How does a small protein grip a surface that is partly greasy and partly charged? This site sets exposed phenylalanine, valine and proline side chains beside arginines and acidic residues, so a binder has to cover the nonpolar patch while accommodating the charges around it. Our target is a Sorangium protein annotated as containing an AMP-activated protein kinase glycogen-binding domain. Every structure and binding effect here is computed, and none is measured.

The target sequence is: MKRIKLKLHSDEYHLSAVGFLFEAPAPAADPEGVKPFSIRNTVFPEFDLEPGNYVFRFRIRNGSGKFQLFAFDPKTNQSTRAEYDTASGADGLTFRFTVAP

Our 68-residue starting minibinder is: MSYEEKLKILKEKAKKLMEYFDSLGIDQFYYFNEKNLVFFFIFDLNEDYFLAVILTPDELKMRIVKSQ

Predicted complex (target, then binder):
């Protein structure tokens, strides 16, 4: 199990997203494996995750423009980054990352 | 009960739930796992709280979650 930090980066004062974090493929019978949460560009939520492939499926709740999502593993200094633009769509967005063994 | 019968029931229940919250002007977001017949909903109650719902053909579970 590793402590993973998520970060939403935006040049806006306010940008927020809401969605679901889960291991891919999504858990068949265990809804506890799907974590609902929100994130703003002022907070950095942390999760204890087993090694695996993860999906954050989300929408932009408030704000517009270009933004980035990051997943950080502070022990290895590994990071995953994705770039987005609400002009290309603000709903049904996906951020994928891997937690290495 | 067959997968198709459960799917029909689930979609009908999901539709009613979405229509209810739409009628209240509440923004929503969902993830549907069709293979496992489960909907996950978020309903934005206000800036501080959202309602997280897990819906299967047999049950509905919900909790209020504080937004970060």
């Amino acid at each position: 199990m590793k402590r993973i930090k998520l970060k939403l980066h935006s040049d806006e004062y306010h940008l927020s997203a809401v969605g679901f974090l889960f291991e891919a493929p999504a858990p068949a019978a265990d809804p506890e494996g799907v974590k609902p949460f929100s994130i703003r560009n002022t907070v950095f939520p942390e999760f204890d995750l087993e090694p695996g492939n993860y999906v954050f499926r989300f929408r932009i709740r408030n704000g517009s423009g270009k933004f980035q999502l990051f997943a950080f593993d502070p022990k290895t200094n590994q990071s995953t980054r994705a770039e987005y633009d609400t002009a290309s769509g603000a709903d049904g967005l996906t951020f994928r990352f891997t937690v290495a063994p | 009960m067959s997968y198709e019968e459960k799917l029909k029931i689930l979609k009908e229940k999901a539709k009613k739930l979405m229509e209810y919250f739409d009628s209240l002007g509440i923004d929503q977001f969902y993830y549907f796992n069709e293979k496992n017949l489960v909907f996950f909903f978020i309903f934005d109650l206000n800036e501080d709280y959202f309602l997280a719902v897990i819906l299967t053909p047999d049950e509905l579970k919900m909790r209020i979650v504080k937004s970060q």

In the starting model, the binder's strands lay Phe29, Tyr31, Phe40, Ile42 and Phe50 across the target surface around Val18, Phe20 and Pro36. Each candidate is made from the best design so far, the parent sequence, and compared with it.

We begin with Q28D, after which predicted binding remains comparable. The binder's loop residue 28 only grazes target Arg59, as glutamine or as aspartate, and the new charge forms no salt bridge. The parent sequence stays.

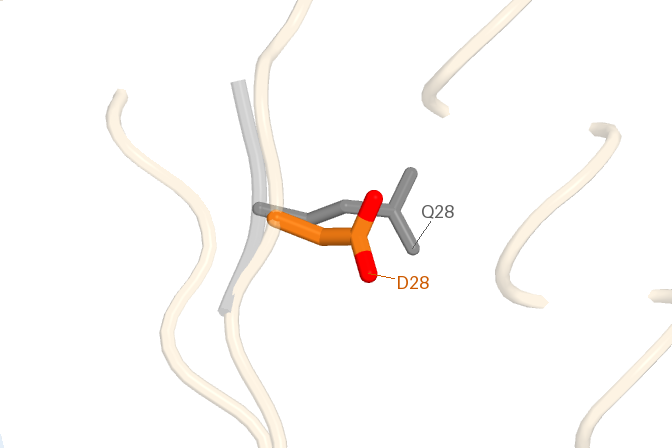
Q28D is shown in the close-up colours of gray for the old side chain, orange for the new and blue for the target, though no target residue is near enough to draw. Only one of the repeated predictions is pictured each time, with dashes for its possible hydrogen bonds; the discussion ignores those that don't recur across predictions.

By the calculation, F40Y/I54P/S67N appears to compromise binding severely. In the parent sequence, Phe40 covers target Phe20, Pro31 and Val34, Ile54 meets target Pro31, and Ser67 hydrogen-bonds to target Arg61. The candidate cannot be placed reliably and is dropped. Proline is a likely culprit, since it removes a backbone NH from a strand.

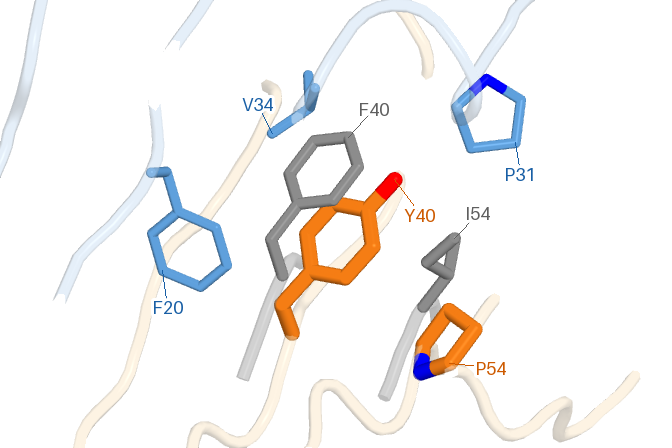
F40Y/I54P is laid onto the earlier pose, beside target Phe20, Pro31 and Val34.

V38L/F41I/D58E/S67N gives what the model considers probably a better binder. On the binder's second strand, Leu38 reaches target Pro27, where valine had no steady partner. Binder positions 41 and 58 still make little or no contact, and Asn67 gives up serine's hydrogen bond to target Arg61. The longer nonpolar side chain may explain the gain, but it is not isolated. All four substitutions enter the parent sequence.

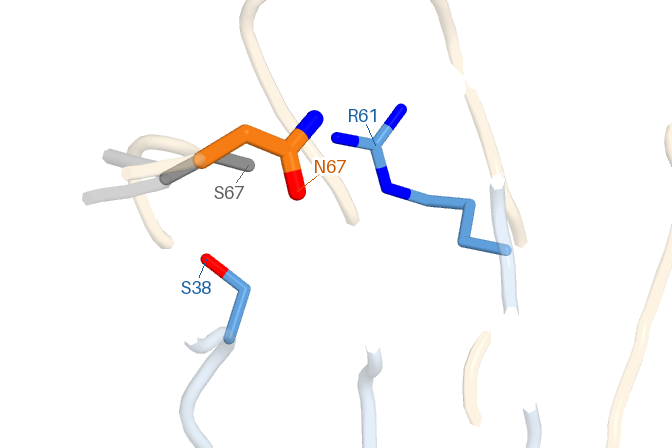
S67N is shown with target Ser38 and Arg61.

Introducing F29Y/D44E/R63Y/N67Q lowers predicted affinity. The binder's Phe29 had rested against target Phe20, Arg57, Phe58, Arg59 and Asp91, and its Asp44 against target Arg61; the other two positions were marginal. A hydroxyl may fit poorly at the well-surrounded position 29, but no dependable complex emerges to tell us. We keep the parent sequence.

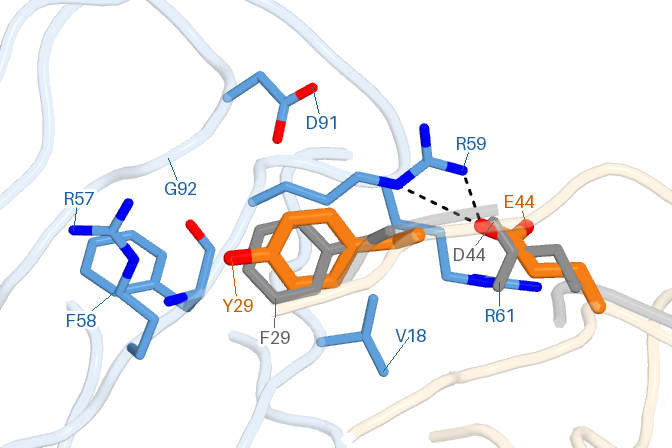
F29Y/D44E is shown among target Val18, Arg57, Phe58, Arg59, Arg61, Asp91 and Gly92.

Relative to the parent sequence, I42M/F50H/I54V seems to strongly disfavor complex formation in the model. All three alter nonpolar contacts: binder Ile42 with target Val18, Gly19 and Phe20, binder Phe50 with target Val18, Pro36 and Phe37, and binder Ile54 with target Pro31 and Val34. The new arrangement is uncertain, though polar histidine looks least suited to such neighbours. The candidate is discarded.

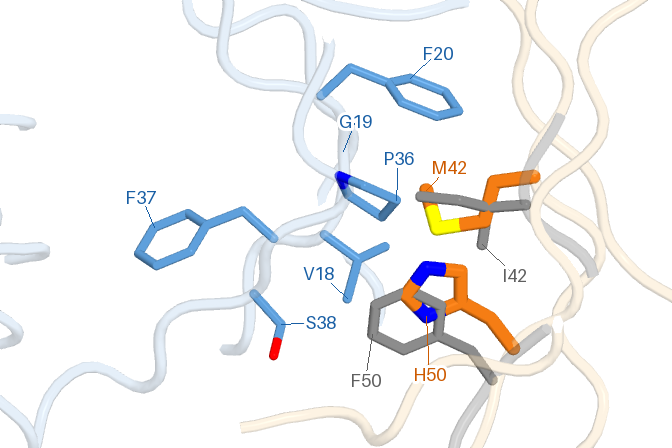
I42M/F50H is shown with target Val18, Gly19, Phe20, Pro36, Phe37 and Ser38.

After Y31I/F40Y/V65Y/Q68T, computed binding remains comparable. The binder's Ile31 adds target Phe20 and Pro27 to its contacts, Tyr40 hydrogen-bonds to the backbone of target Ala28, Tyr65 settles on target Pro36, and Thr68 makes further hydrogen bonds with target Ser38 and Arg40. However, the binder's Phe29 leaves target Asp91 and its Leu38 leaves target Pro27. Gains and losses may cancel, and the parent sequence stands.

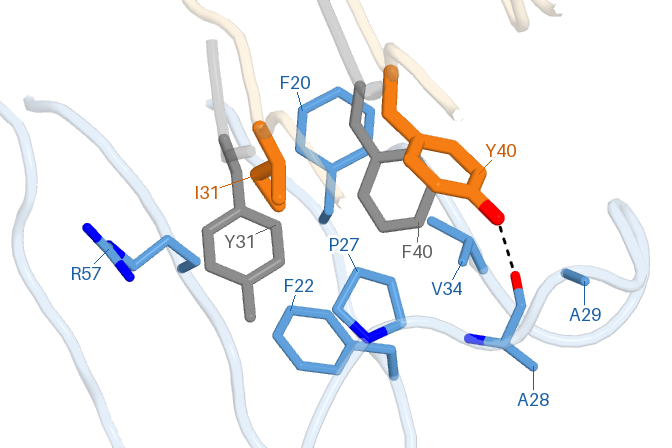
F40Y/Y31I is shown with target Phe20, Phe22, Pro27, Ala28, Ala29, Val34 and Arg57.

In the model, F40E/I41V/E47Q appears to compromise binding badly. Binder positions 41 and 47 scarcely meet the target, whereas Phe40 lies against target Phe20, Phe22, Pro27 and Val34. Burying a carboxylate there would cost its hydration with no countercharge to repay it. That remains an inference, since the candidate has no trustworthy pose, and we set it aside.

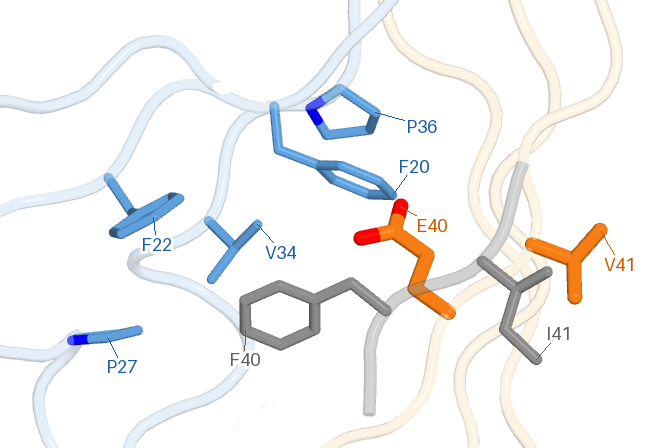
F40E/I41V is laid onto the earlier pose, beside target Phe20, Phe22, Pro27, Val34 and Pro36.

With Y30F/I54F/E59K, the prediction is probably a better binder. On the binder's third strand, Phe54 spreads over target Ala29, Asp30 and Pro31, where isoleucine met Pro31 and Val34. Binder position 30 has no lasting contact before or after, and Lys59 only brushes target Ala29 and Pro31. The broad ring may help, as may removing a negative charge near target Asp30. All three are carried forward.

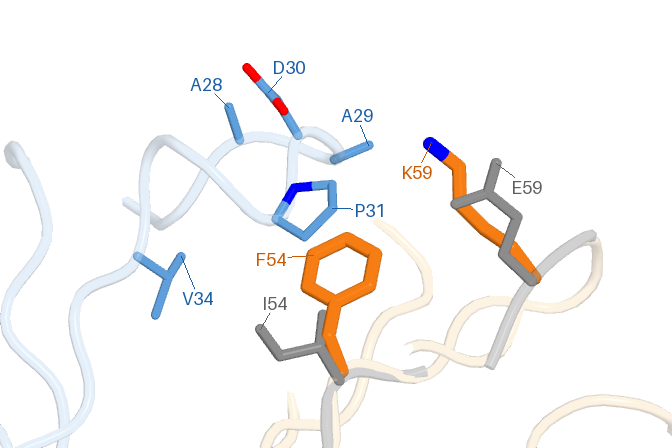
I54F/E59K is shown with target Ala28, Ala29, Asp30, Pro31 and Val34.

Introducing F40G raises predicted affinity. The binder loses a ring that covered target Phe20, Pro27 and Val34, and glycine hardly reaches Phe20. Its neighbours take up contacts: binder Tyr31 now meets target Phe20 and Val34, and binder Phe29 meets target Gly19, although a few contacts elsewhere lapse. Removing bulk plausibly lets the sheet settle differently. Gly40 joins the parent sequence.

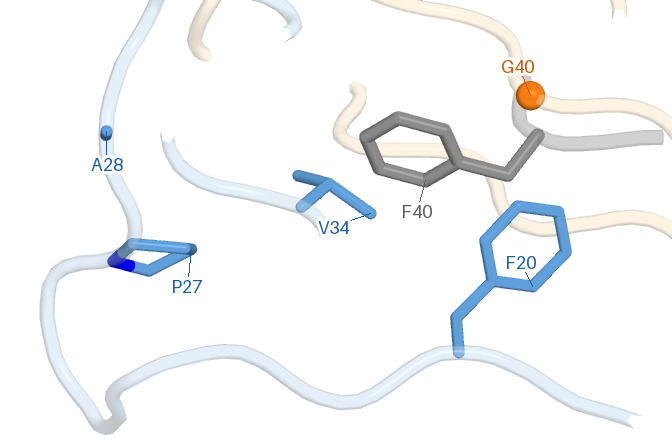
F40G is shown with target Phe20, Pro27, Ala28 and Val34.

Against this parent sequence, Q28D/I42M/F54V seems to favor complex formation in the model. The binder's Asp28 makes no steady contact, Met42 keeps isoleucine's partners, target Val18, Gly19, Phe20 and Pro36, and Val54 retains target Phe20, Pro31 and Val34 while releasing Pro36.

The bigger change is that the binder shifts. Its Phe29 moves from target Gly19, Phe20 and Arg57 toward Val18 and Arg61, gaining a backbone hydrogen bond to target Arg59. Binder Phe30 and Phe32 now lie on target Phe20. Flexible methionine and smaller valine may together permit this fit, and we adopt all three substitutions.

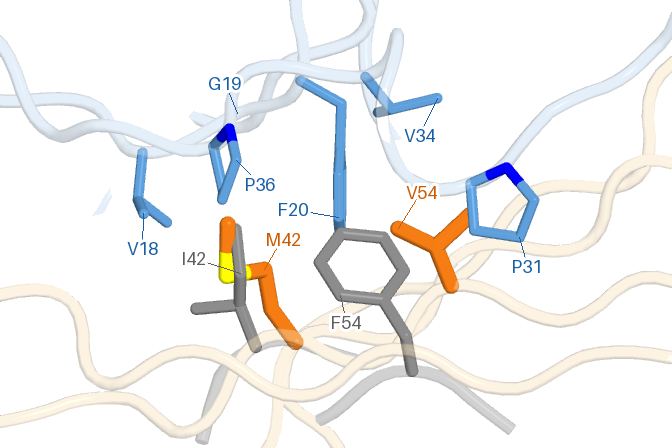
I42M/F54V is shown with target Val18, Gly19, Phe20, Pro31, Val34 and Pro36.

After Q68R, predicted binding deteriorates sharply. The binder's terminal glutamine lay against target Arg40 and made backbone hydrogen bonds to target Ser38 and Arg40; arginine keeps only the bond to Arg40. Binder Phe30 and Phe32 also lose contacts. Crowding two positive side chains may unsettle the interface, and a new salt bridge from binder Lys61 to target Glu32 does not compensate. Gln68 stays.

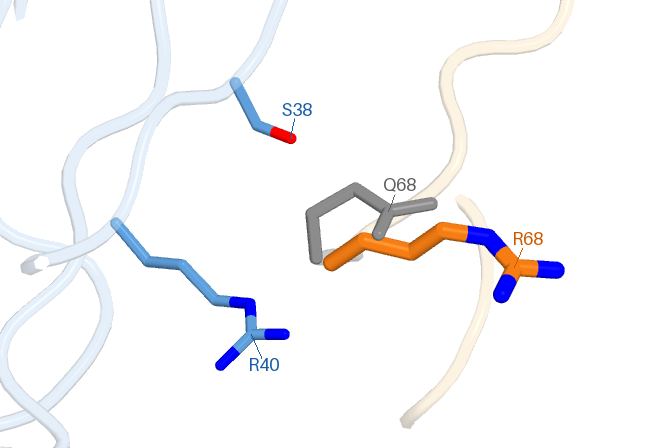
Q68R is shown with target Ser38 and Arg40.

As computed, F30L/F50Y/A52E/Q68N appears to compromise binding heavily. The binder's Phe30 had spanned target Val18 to Phe20 and Arg57 to Arg59, a surface leucine may underfill. Glutamate replaces an alanine facing nonpolar target Phe20 and Pro36, while the other substitutions alter contacts with target Val18, Arg61, Ser38 and Arg40. Without a credible pose we cannot divide the blame. None is kept.

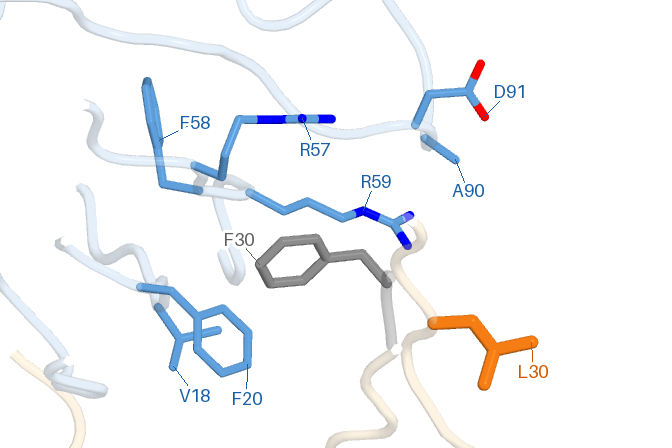
F30L is laid onto the earlier pose, beside target Val18, Phe20, Arg57, Phe58, Arg59, Ala90 and Asp91.

F32W/I41F/Q68E yields what is probably a much worse binder, by prediction. The binder's Phe32 sat against target Phe20, Phe22 and Arg57, but tryptophan, perhaps too bulky, finds no stable contact. Binder position 41 remains peripheral. Glu68 loses the backbone bond to target Ser38 and forms no salt bridge with target Arg40, while binder Phe29 loses its bond to target Arg59. The parent sequence is unchanged.

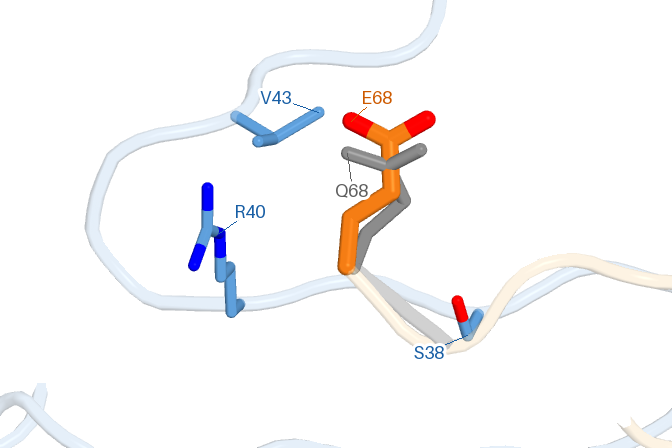
Q68E is shown with target Ser38, Arg40 and Val43.

Introducing F29Q/F50E/N67T greatly lowers expected affinity. Two binder rings that lay on target Val18 and Arg61 become polar, and the binder's Asn67, also against Arg61, is replaced. Glutamate might seem a good partner for arginine, but losing so much nonpolar surface probably matters more. The model finds no convincing placement, and we move on without it.

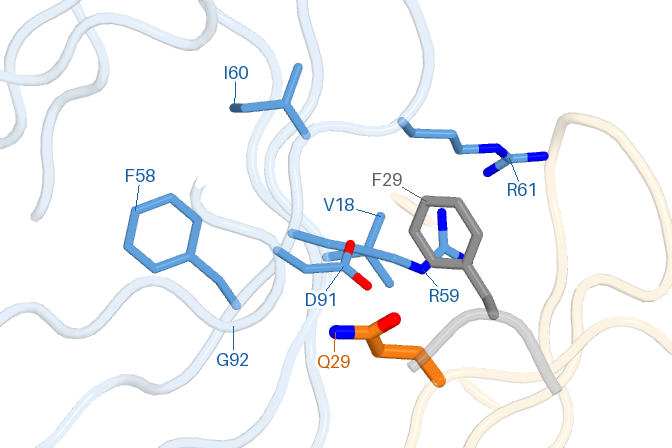
F29Q is shown with target Val18, Phe58, Arg59, Ile60, Arg61, Asp91 and Gly92.

Compared with the parent sequence, F32S seems to strongly disfavor the modelled complex. Serine holds none of the ring's contacts with target Phe20, Phe22 and Arg57. Binder Phe29 slides back toward target Phe20 and Arg57, losing its backbone bond to Arg59. This single substitution suggests that Phe32 helps hold the shifted arrangement, and we retain it.

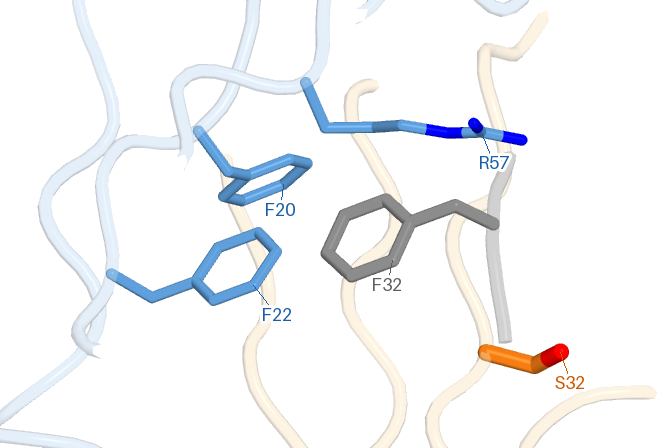
F32S is shown with target Phe20, Phe22 and Arg57.

After F29Y/M42F/F50D/V65A, computed binding deteriorates markedly. The binder gains a hydroxyl at position 29, a rigid ring at 42 facing target Gly19 and Phe20, and a charge at 50 beside target Val18. It also shortens Val65, which covered target Pro36, Phe37 and Ser38. Any of these could hurt, and the pose is too uncertain to distinguish them. The parent sequence holds.

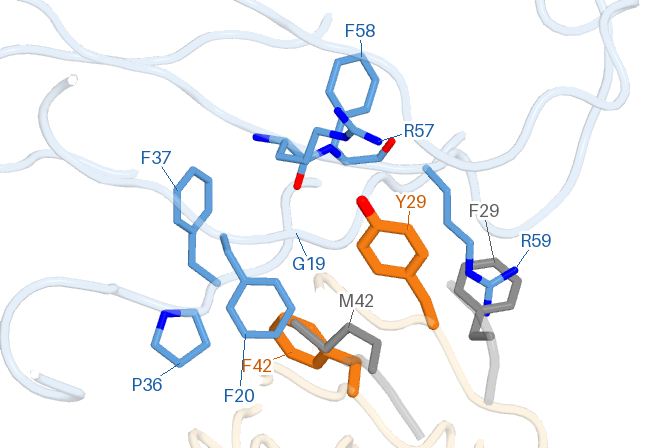
M42F/F29Y is shown with target Gly19, Phe20, Pro36, Phe37, Arg57, Phe58 and Arg59.

According to the model, F50H appears to compromise binding. Histidine keeps phenylalanine's contacts with target Val18 and Arg61 and adds a hydrogen bond to target Arg59, and new salt bridges appear elsewhere. Yet binder Phe29 loses its backbone bond to that arginine, and binder Phe30 leaves target Val18. A nonpolar ring seems to support its neighbours better, so Phe50 stays.

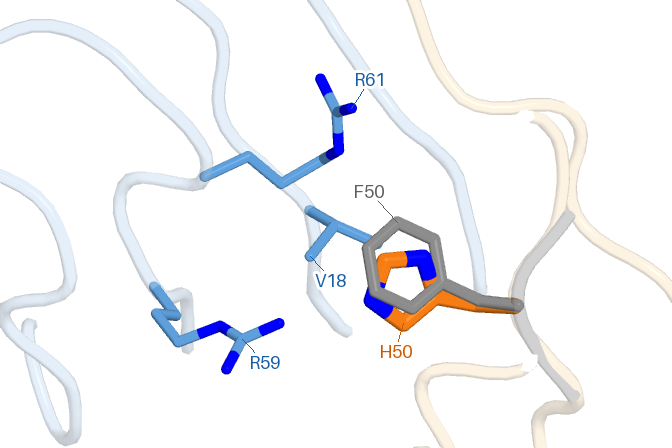
F50H is shown with target Val18, Arg59 and Arg61.

The best design overall is therefore the one reached with Q28D/I42M/F54V. It is predicted to bind far better than the start, through a confidently modelled interface, and carries Q28D/Y30F/V38L/F40G/F41I/I42M/I54V/D58E/E59K/S67N.

Its sequence is: MSYEEKLKILKEKAKKLMEYFDSLGIDDFFYFNEKNLLFGIMFDLNEDYFLAVVLTPEKLKMRIVKNQ

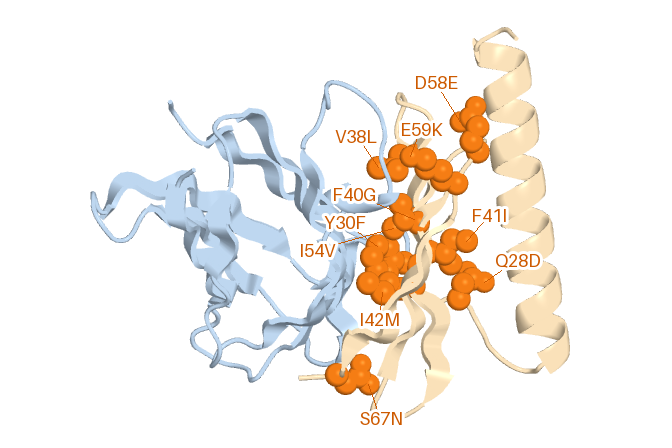
The whole final complex is shown with the target pale blue, the binder pale orange and side chains that differ from the start as orange spheres.

So what does this target want? The predictions favor a nonpolar sheet over its Val18, Phe20, Phe22 and Pro36. On the binder, that means phenylalanines at 29, 30, 32 and 50, with single substitutions supporting the last two. Around them, the best model uses aliphatic Leu38, Met42, Ala52, Val54 and Val65, and glycine at 40 is favored over phenylalanine.

Polar contacts line the edges. Binder Glu34 pairs with target Arg57 and binder Arg63 with target Glu32, though neither pair is tested alone. Backbone hydrogen bonds tie binder Phe29 to target Arg59, and binder Lys66 and Gln68 to the target strand carrying Ser38 and Arg40.

The predictions argue against serine at binder position 32, histidine at 50 and arginine at 68. Less directly, they argue against acids at 40, 50 or 52, tryptophan at 32, polar groups at 29 and proline at 54. Above all, they favor preserving the fit of the aromatic side chains over adding polar contacts at its expense.